User: The target is an HTH arsR-type domain-containing protein from Lactobacillaceae.

Target sequence: MSNSEMEPKQKAALDEFINDLDILNALADKHRQQIIILLGARLKQGMTVGDLTAQLDISQPAVSHHLKILRGVHIVDSLKNGLENNYFLTLDDTLERLERIVKLIRESNA

Starting antibody Fv, numbered sequentially along each chain: VH: EVQLQQSGAELVKPGASVKLSCTSSGFTYTFSYSQWVKQRPEEGLEWIGRINYDFGGVKYDPKFQGKATITVDTSSNTAYLQLNSLTSEDTALYYCTRSSLASPRGMDYWGQGTLVTVSA VL: DIQMTQSPASLSASVGETVTITCRASGNIKNFISWFQQKQGKSPQLLVYSDGNLRDGVPSRFSGSGSGTQYSLKINSLQPEDFGTYYCQHYYKPRSTFGGGTKLEIK

In silico complex, binder last:
Amino acid sequence: MSNSEMEPKQKAALDEFINDLDILNALADKHRQQIIILLGARLKQGMTVGDLTAQLDISQPAVSHHLKILRGVHIVDSLKNGLENNYFLTLDDTLERLERIVKLIRESNA
Amino acid sequence: EVQLQQSGAELVKPGASVKLSCTSSGFTYTFSYSQWVKQRPEEGLEWIGRINYDFGGVKYDPKFQGKATITVDTSSNTAYLQLNSLTSEDTALYYCTRSSLASPRGMDYWGQGTLVTVSA
Amino acid sequence: DIQMTQSPASLSASVGETVTITCRASGNIKNFISWFQQKQGKSPQLLVYSDGNLRDGVPSRFSGSGSGTQYSLKINSLQPEDFGTYYCQHYYKPRSTFGGGTKLEIK
Repeated sequence: MSNSEMEPKQKAALDEFINDLDILNALADKHRQQIIILLGARLKQGMTVGDLTAQLDISQPAVSHHLKILRGVHIVDSLKNGLENNYFLTLDDTLERLERIVKLIRESNA
Repeated sequence: EVQLQQSGAELVKPGASVKLSCTSSGFTYTFSYSQWVKQRPEEGLEWIGRINYDFGGVKYDPKFQGKATITVDTSSNTAYLQLNSLTSEDTALYYCTRSSLASPRGMDYWGQGTLVTVSA
Repeated sequence: DIQMTQSPASLSASVGETVTITCRASGNIKNFISWFQQKQGKSPQLLVYSDGNLRDGVPSRFSGSGSGTQYSLKINSLQPEDFGTYYCQHYYKPRSTFGGGTKLEIK
């Protein structure tokens, strides 16, 4: 049956939440949170996979896996610097989407 | 504000063990390293080792493997340094440290030090 | 593991002078280096951390520089409170080490 009985603001909030589940999943892992903190401490310089691995207690393949997830949701990006990729935070779009979720939820309760 | 409070001075006999504590307060983040530093009288700083406060991963300087054991109790925000088979070479001041968000593996915060004296 | 060779071991200088303390790492530490000041009878205090960043509250007369294996702490226009012992420390690899220290004494 249709969702016509749900209030429009509630439906908009739920739709935005569903559309951003990959962002929420990417942020929920403690190792990915530590990667974000490390990159946040080096915003201008960035870090390679090797640099991140040297700072963490997990394997380089695990760090690469986490970076792939973070890149997939545009929380990080990379630029080639010589033979290595240099990773850095790219949070602007992600932050706007999270703010939109909060705004829609607040408006649905007004 | 972050503060590190270390346990009191220890006077111990050769061959004994001692367990030092370092309680931190004012931390609002989950990613942090706790590290221990030795300083003998009139001498420089020696890095003993560190533990990842959240995951428990430990690394020691090779000179301290078998001598030192670093642990944490996250429920009480307390790090511990146990020293085994004490000798006169272990007479020193022992500092604990913790990192900050600005320097995630740094030594931003230092305790006041705990003096361990090993005397026959 | 990476070793830090700090020089000089001791240094005499007058108030108002500029001094430089150096640390050489046995391998690339990618600017993951900190500098500490220790005054007699006190805990060490962080001055400069990675990439030459000054800790909040540290006077701007302190500066850290370097890359690769060569790093320096520069203190411009020495003040009476700057005398004490200085240490470098790398934290690039899973294990960390300190330099041997530099005792800065008033001439």

Reply: All structures and effects on binding here are computed predictions, not measurements.

User: What does heavy Y33L + light D51E do in the first round?

Reply: It scores far below the starting design. Originally, heavy Y33 hydrogen-bonds to the backbone of target Q55, while light D51 forms a salt bridge with target R42 and a hydrogen bond with Q45. The variant has no reliable pose, so what replaces these contacts is unknown.

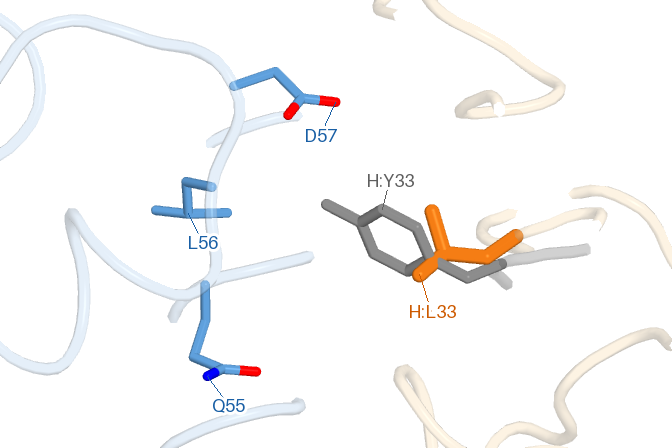
Heavy Y33L near target Q55, L56 and D57, with the old side chain gray, the new one orange and target residues blue. Each close-up shows one of several predicted models, with close polar atoms joined by dashes; the text goes by what most predictions agree on, which may be fewer bonds.

User: And heavy P104L + light D51E?

Reply: Predicted binding is weaker. Heavy P104 rests against target I37, L38 and A41, whereas leucine contacts A41 and R42. Light E51 keeps the negative charge but loses its hold on target R42 and Q45, suggesting that side-chain length matters there.

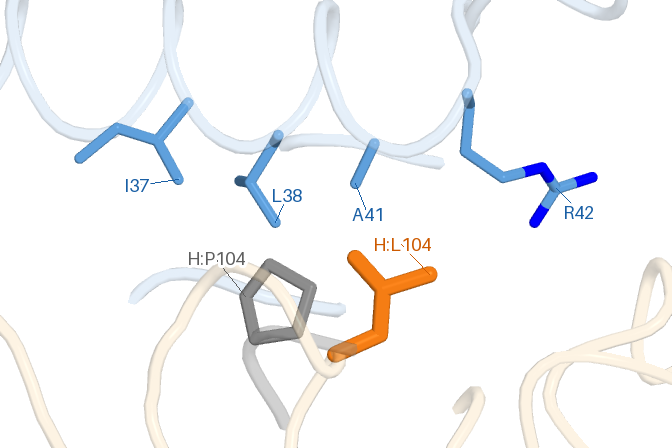
Heavy P104L beside target I37, L38, A41 and R42.

User: What about heavy L101F + light F32S?

Reply: This is a much poorer predicted binder, with no dependable pose. Heavy L101 touches target I37, and light F32 lies against target R42, M47 and Q55. Crowding by the new ring or loss of the old one could be responsible.

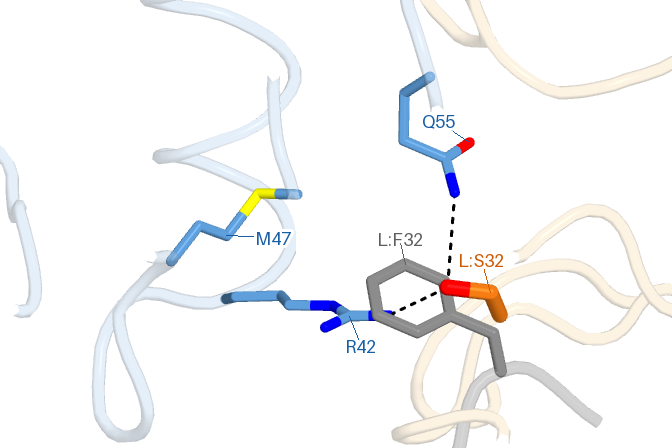
Light F32S with target R42, M47 and Q55.

User: How does heavy F31M + light K30D fare?

Reply: It is far inferior by the score, and its placement is uncertain. Heavy F31 covers target Q34 and I37. Light K30 bonds to target R42 through its backbone and forms a salt bridge with target D51, which an aspartate might instead repel.

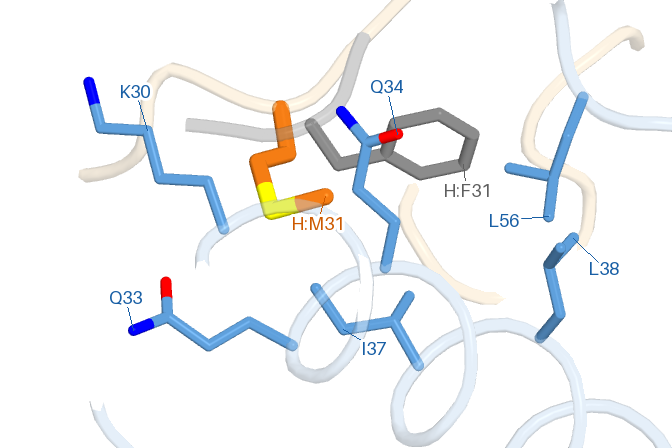
Heavy F31M, overlaid on the earlier design's pose, near target K30, Q33, Q34 and I37.

User: Next is heavy F55Q + light K30N.

Reply: Expect a much weaker binder. Heavy F55 sits against target K30, H31 and Q34. The pair removes both that aromatic surface and the light-chain charge facing target D51, but without a trustworthy pose neither can be singled out.

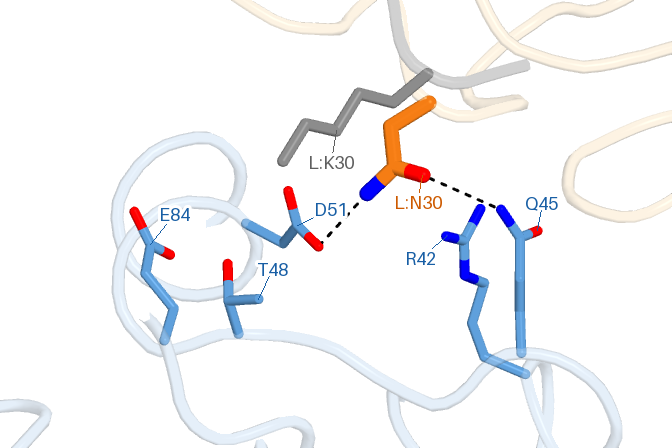
Light K30N near target R42, Q45 and D51.

User: What happens with heavy R50S + light D51Y?

Reply: The pair scores well below the start and yields no convincing pose. Heavy R50 pairs with target D57, and light D51 with target R42. Neutral replacements cannot form either salt bridge, which may explain the drop.

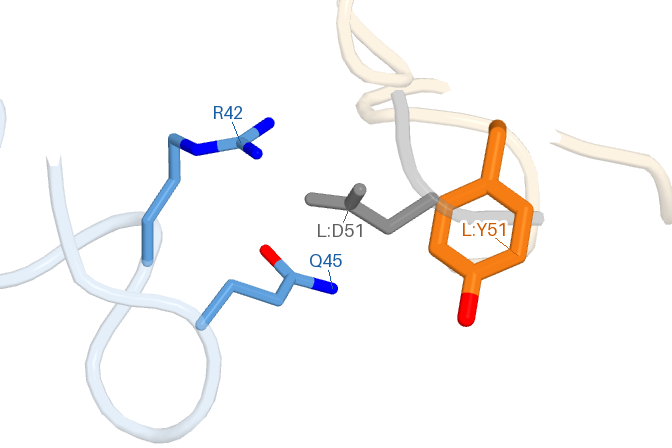
Light D51Y beside target R42 and Q45.

User: And heavy R50N + light D51H?

Reply: Predicted binding is again far weaker, with the pose unresolved. Asparagine and histidine can hydrogen-bond, but they do not supply the charges that complement target D57 and R42.

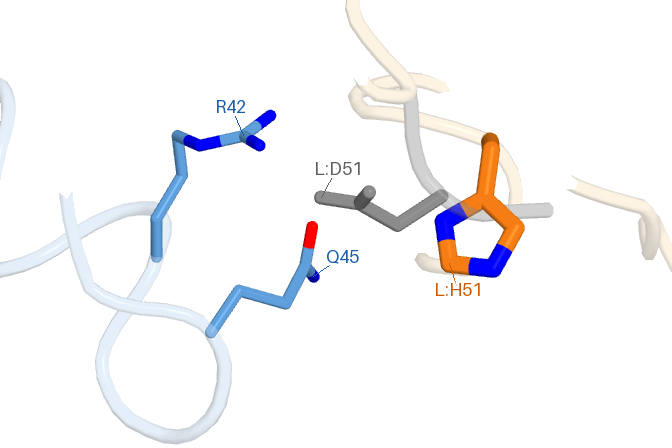
Light D51H beside target R42 and Q45.

User: What comes of heavy Y33D + light Y91N?

Reply: It scores above the start and becomes the working design. Heavy D33 gives up the tyrosine's bond to target Q55, while light N91 keeps its backbone bond to that residue, needing no ring for it. Elsewhere, heavy R105 gains a bond to the target Q55 backbone, heavy K59 replaces heavy R50 opposite target D57, and heavy L101 leaves target I37. These mixed changes do not clearly explain the gain.

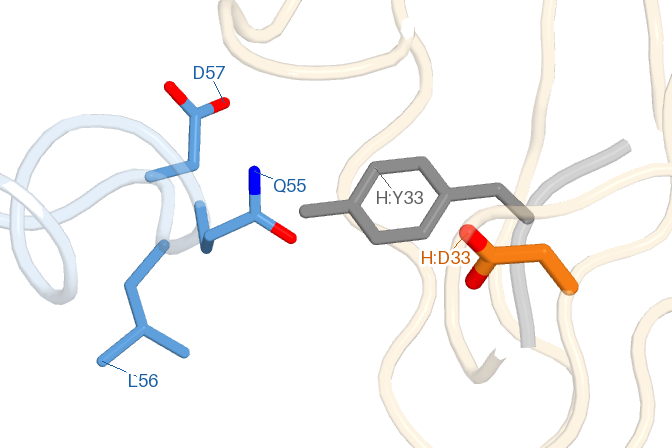
Heavy Y33D near target Q55, L56 and D57.

User: From there, what does heavy F31Y + heavy P104L do?

Reply: It is a better predicted binder, and both mutations join the working design. Heavy F31 now contacts target Q33 and I37; tyrosine keeps both, adds Q34 and hydrogen-bonds to Q33, a natural partner for its hydroxyl. Heavy L104 trades target I37 and L38 for R42 while retaining A41, and heavy L101 picks up target Q34 and L38. Heavy R50 also takes back target D57. Neither mutation earns sole credit, though P104L's presence here points toward light D51E as the liability in round two.

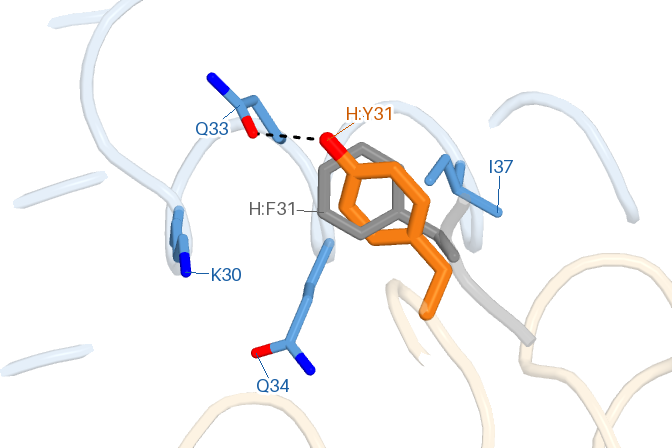
Heavy F31Y with target K30, Q33, Q34 and I37.

User: How about heavy L101N + light F32D?

Reply: By the score it is far inferior to the working design, and no credible pose emerges. Heavy L101 nestles against target Q34, I37 and L38, and light F32 against target R42, M47 and Q55. Small polar side chains probably suit these partly hydrophobic surfaces poorly.

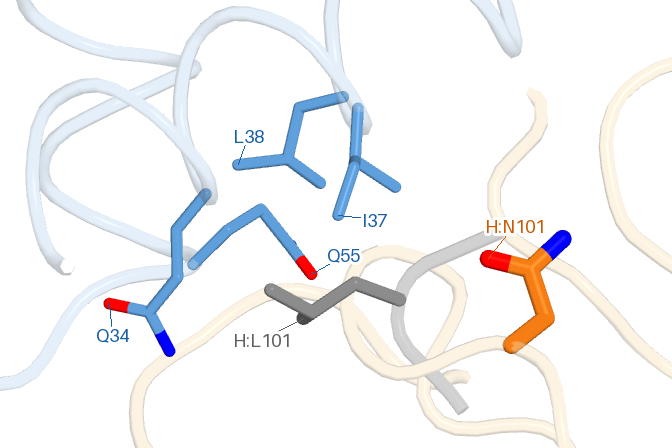
Heavy L101N, overlaid on the earlier design's pose, near target Q34, I37 and L38.

User: And heavy R105L + light D51N?

Reply: This is expected to be a much weaker binder. Heavy R105 hydrogen-bonds to target Q55, including its backbone, whereas leucine only grazes it. Light N51, similar in size to aspartate but neutral, loses target R42 and Q45. Light Y92 also loses its backbone bond to target Q55, and a new bond from light S50 to target R42 apparently cannot compensate.

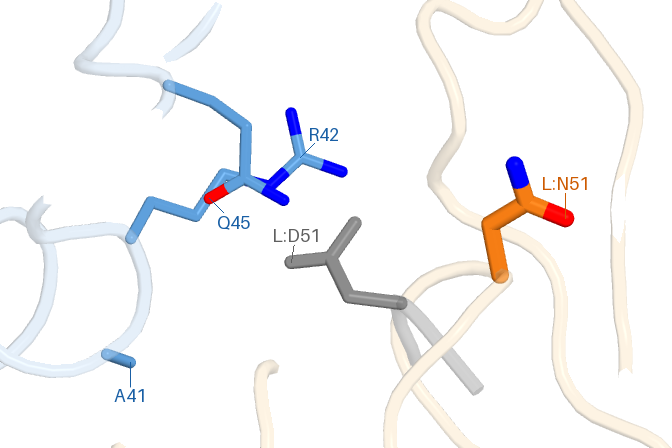
Light D51N near target A41, R42 and Q45.

User: What if it is heavy R105L + light F32T?

Reply: That scores far below the working design. Heavy L105 again forfeits the bonds to target Q55. Light T32 hydrogen-bonds to target R42 but gives up the ring's packing across R42, M47 and Q55. The two R105L results suggest that the arginine matters, although neither isolates it.

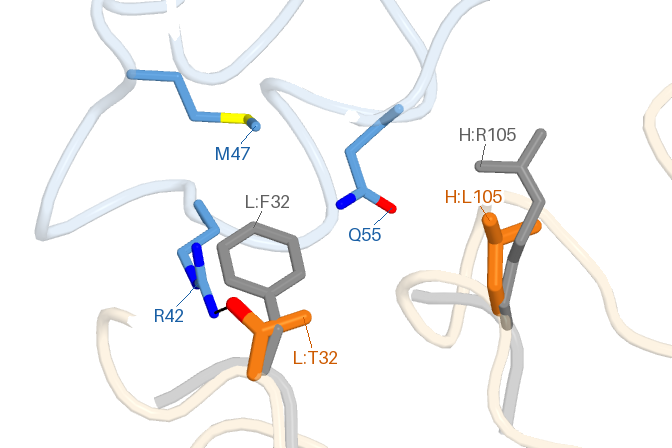
Light F32T + heavy R105L with target R42, M47 and Q55.

User: What is the result for heavy Y31M + light P94W?

Reply: Predicted binding is weaker. Heavy M31 touches target K30 and Q34, losing the tyrosine's contact with I37 and its bond to Q33. Light W94, like the proline, hardly reaches target A54, so its bulk adds little contact. The salt bridge from heavy R50 to target D57 also disappears.

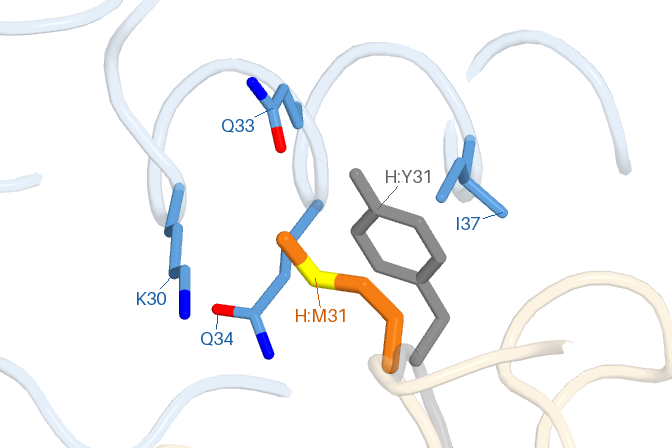
Heavy Y31M with target K30, Q33, Q34 and I37.

User: And heavy D54E + heavy L104V?

Reply: It is a poorer predicted binder than the working design. Heavy E54 forms a salt bridge with target K30, which the shorter aspartate only brushes. However, heavy V104 leaves target A41 and R42 for Q55, and light K30 and light D51 lose hydrogen bonds to target R42 and Q45, respectively. Those losses seem to outweigh the new charge pair.

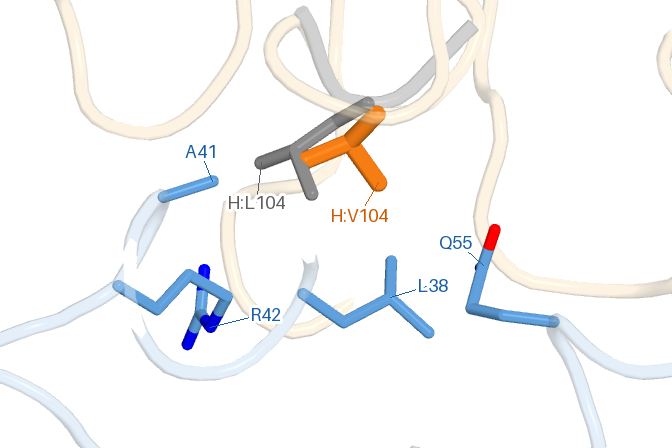
Heavy L104V near target L38, A41, R42 and Q55.

User: What does heavy G57S + heavy S103R do?

Reply: It is superior by the score, and both mutations enter the working design. Heavy G57 scarcely meets target D57, while serine offers that carboxylate a hydrogen bond. Heavy 103 makes no lasting target contact as serine or arginine, and light D51 regains packing against target Q45. The new bond is a plausible cause, though an indirect contribution from heavy R103 remains possible.

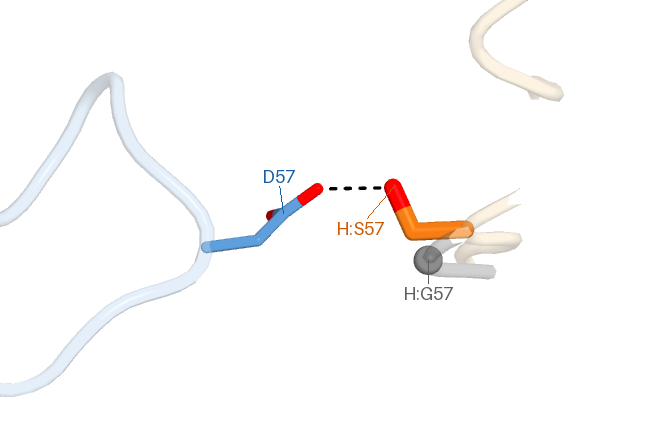
Heavy G57S beside target D57.

User: Which design is best overall?

Reply: The one just reached, carrying heavy F31Y + Y33D + G57S + S103R + P104L and light Y91N. It scores far above the start, with a confidently modelled interface.

Final sequence: VH: EVQLQQSGAELVKPGASVKLSCTSSGFTYTYSDSQWVKQRPEEGLEWIGRINYDFGSVKYDPKFQGKATITVDTSSNTAYLQLNSLTSEDTALYYCTRSSLARLRGMDYWGQGTLVTVSA VL: DIQMTQSPASLSASVGETVTITCRASGNIKNFISWFQQKQGKSPQLLVYSDGNLRDGVPSRFSGSGSGTQYSLKINSLQPEDFGTYYCQHNYKPRSTFGGGTKLEIK

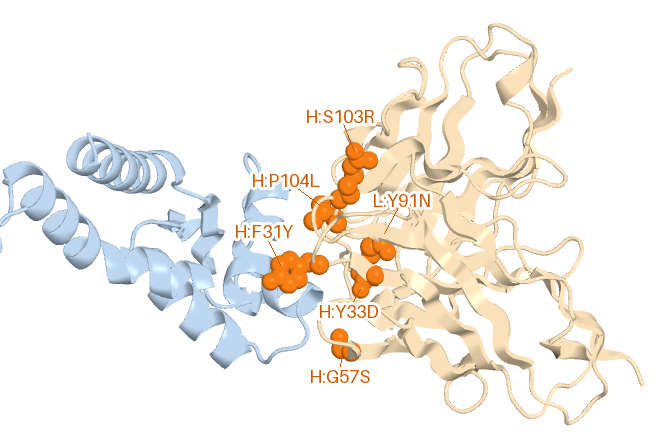
The final complex, with the target pale blue, the binder pale orange and side chains that differ from the start as orange spheres.

User: What does this target want from a binder?

Reply: The predictions favor aromatic and aliphatic cover along the target surface from K30 to R42: tyrosine at heavy 31, phenylalanine at heavy 55 and light 32, and leucine at heavy 101 and 104. Around it they favor matched charges, with light D51 facing target R42 and light K30 facing target D51. Hydrogen bonds complete the interface: heavy Y31 to target Q33, heavy S57 to target D57, light Y92 to target D51, and heavy R105 plus the backbones of light N91 and Y92 to target Q55.

They disfavor replacing light D51, even with glutamate, removing the charge at light 30 or heavy 105, shrinking light F32 and putting methionine at heavy 31. Because every mutation comes paired with another, these preferences for individual positions remain inferences.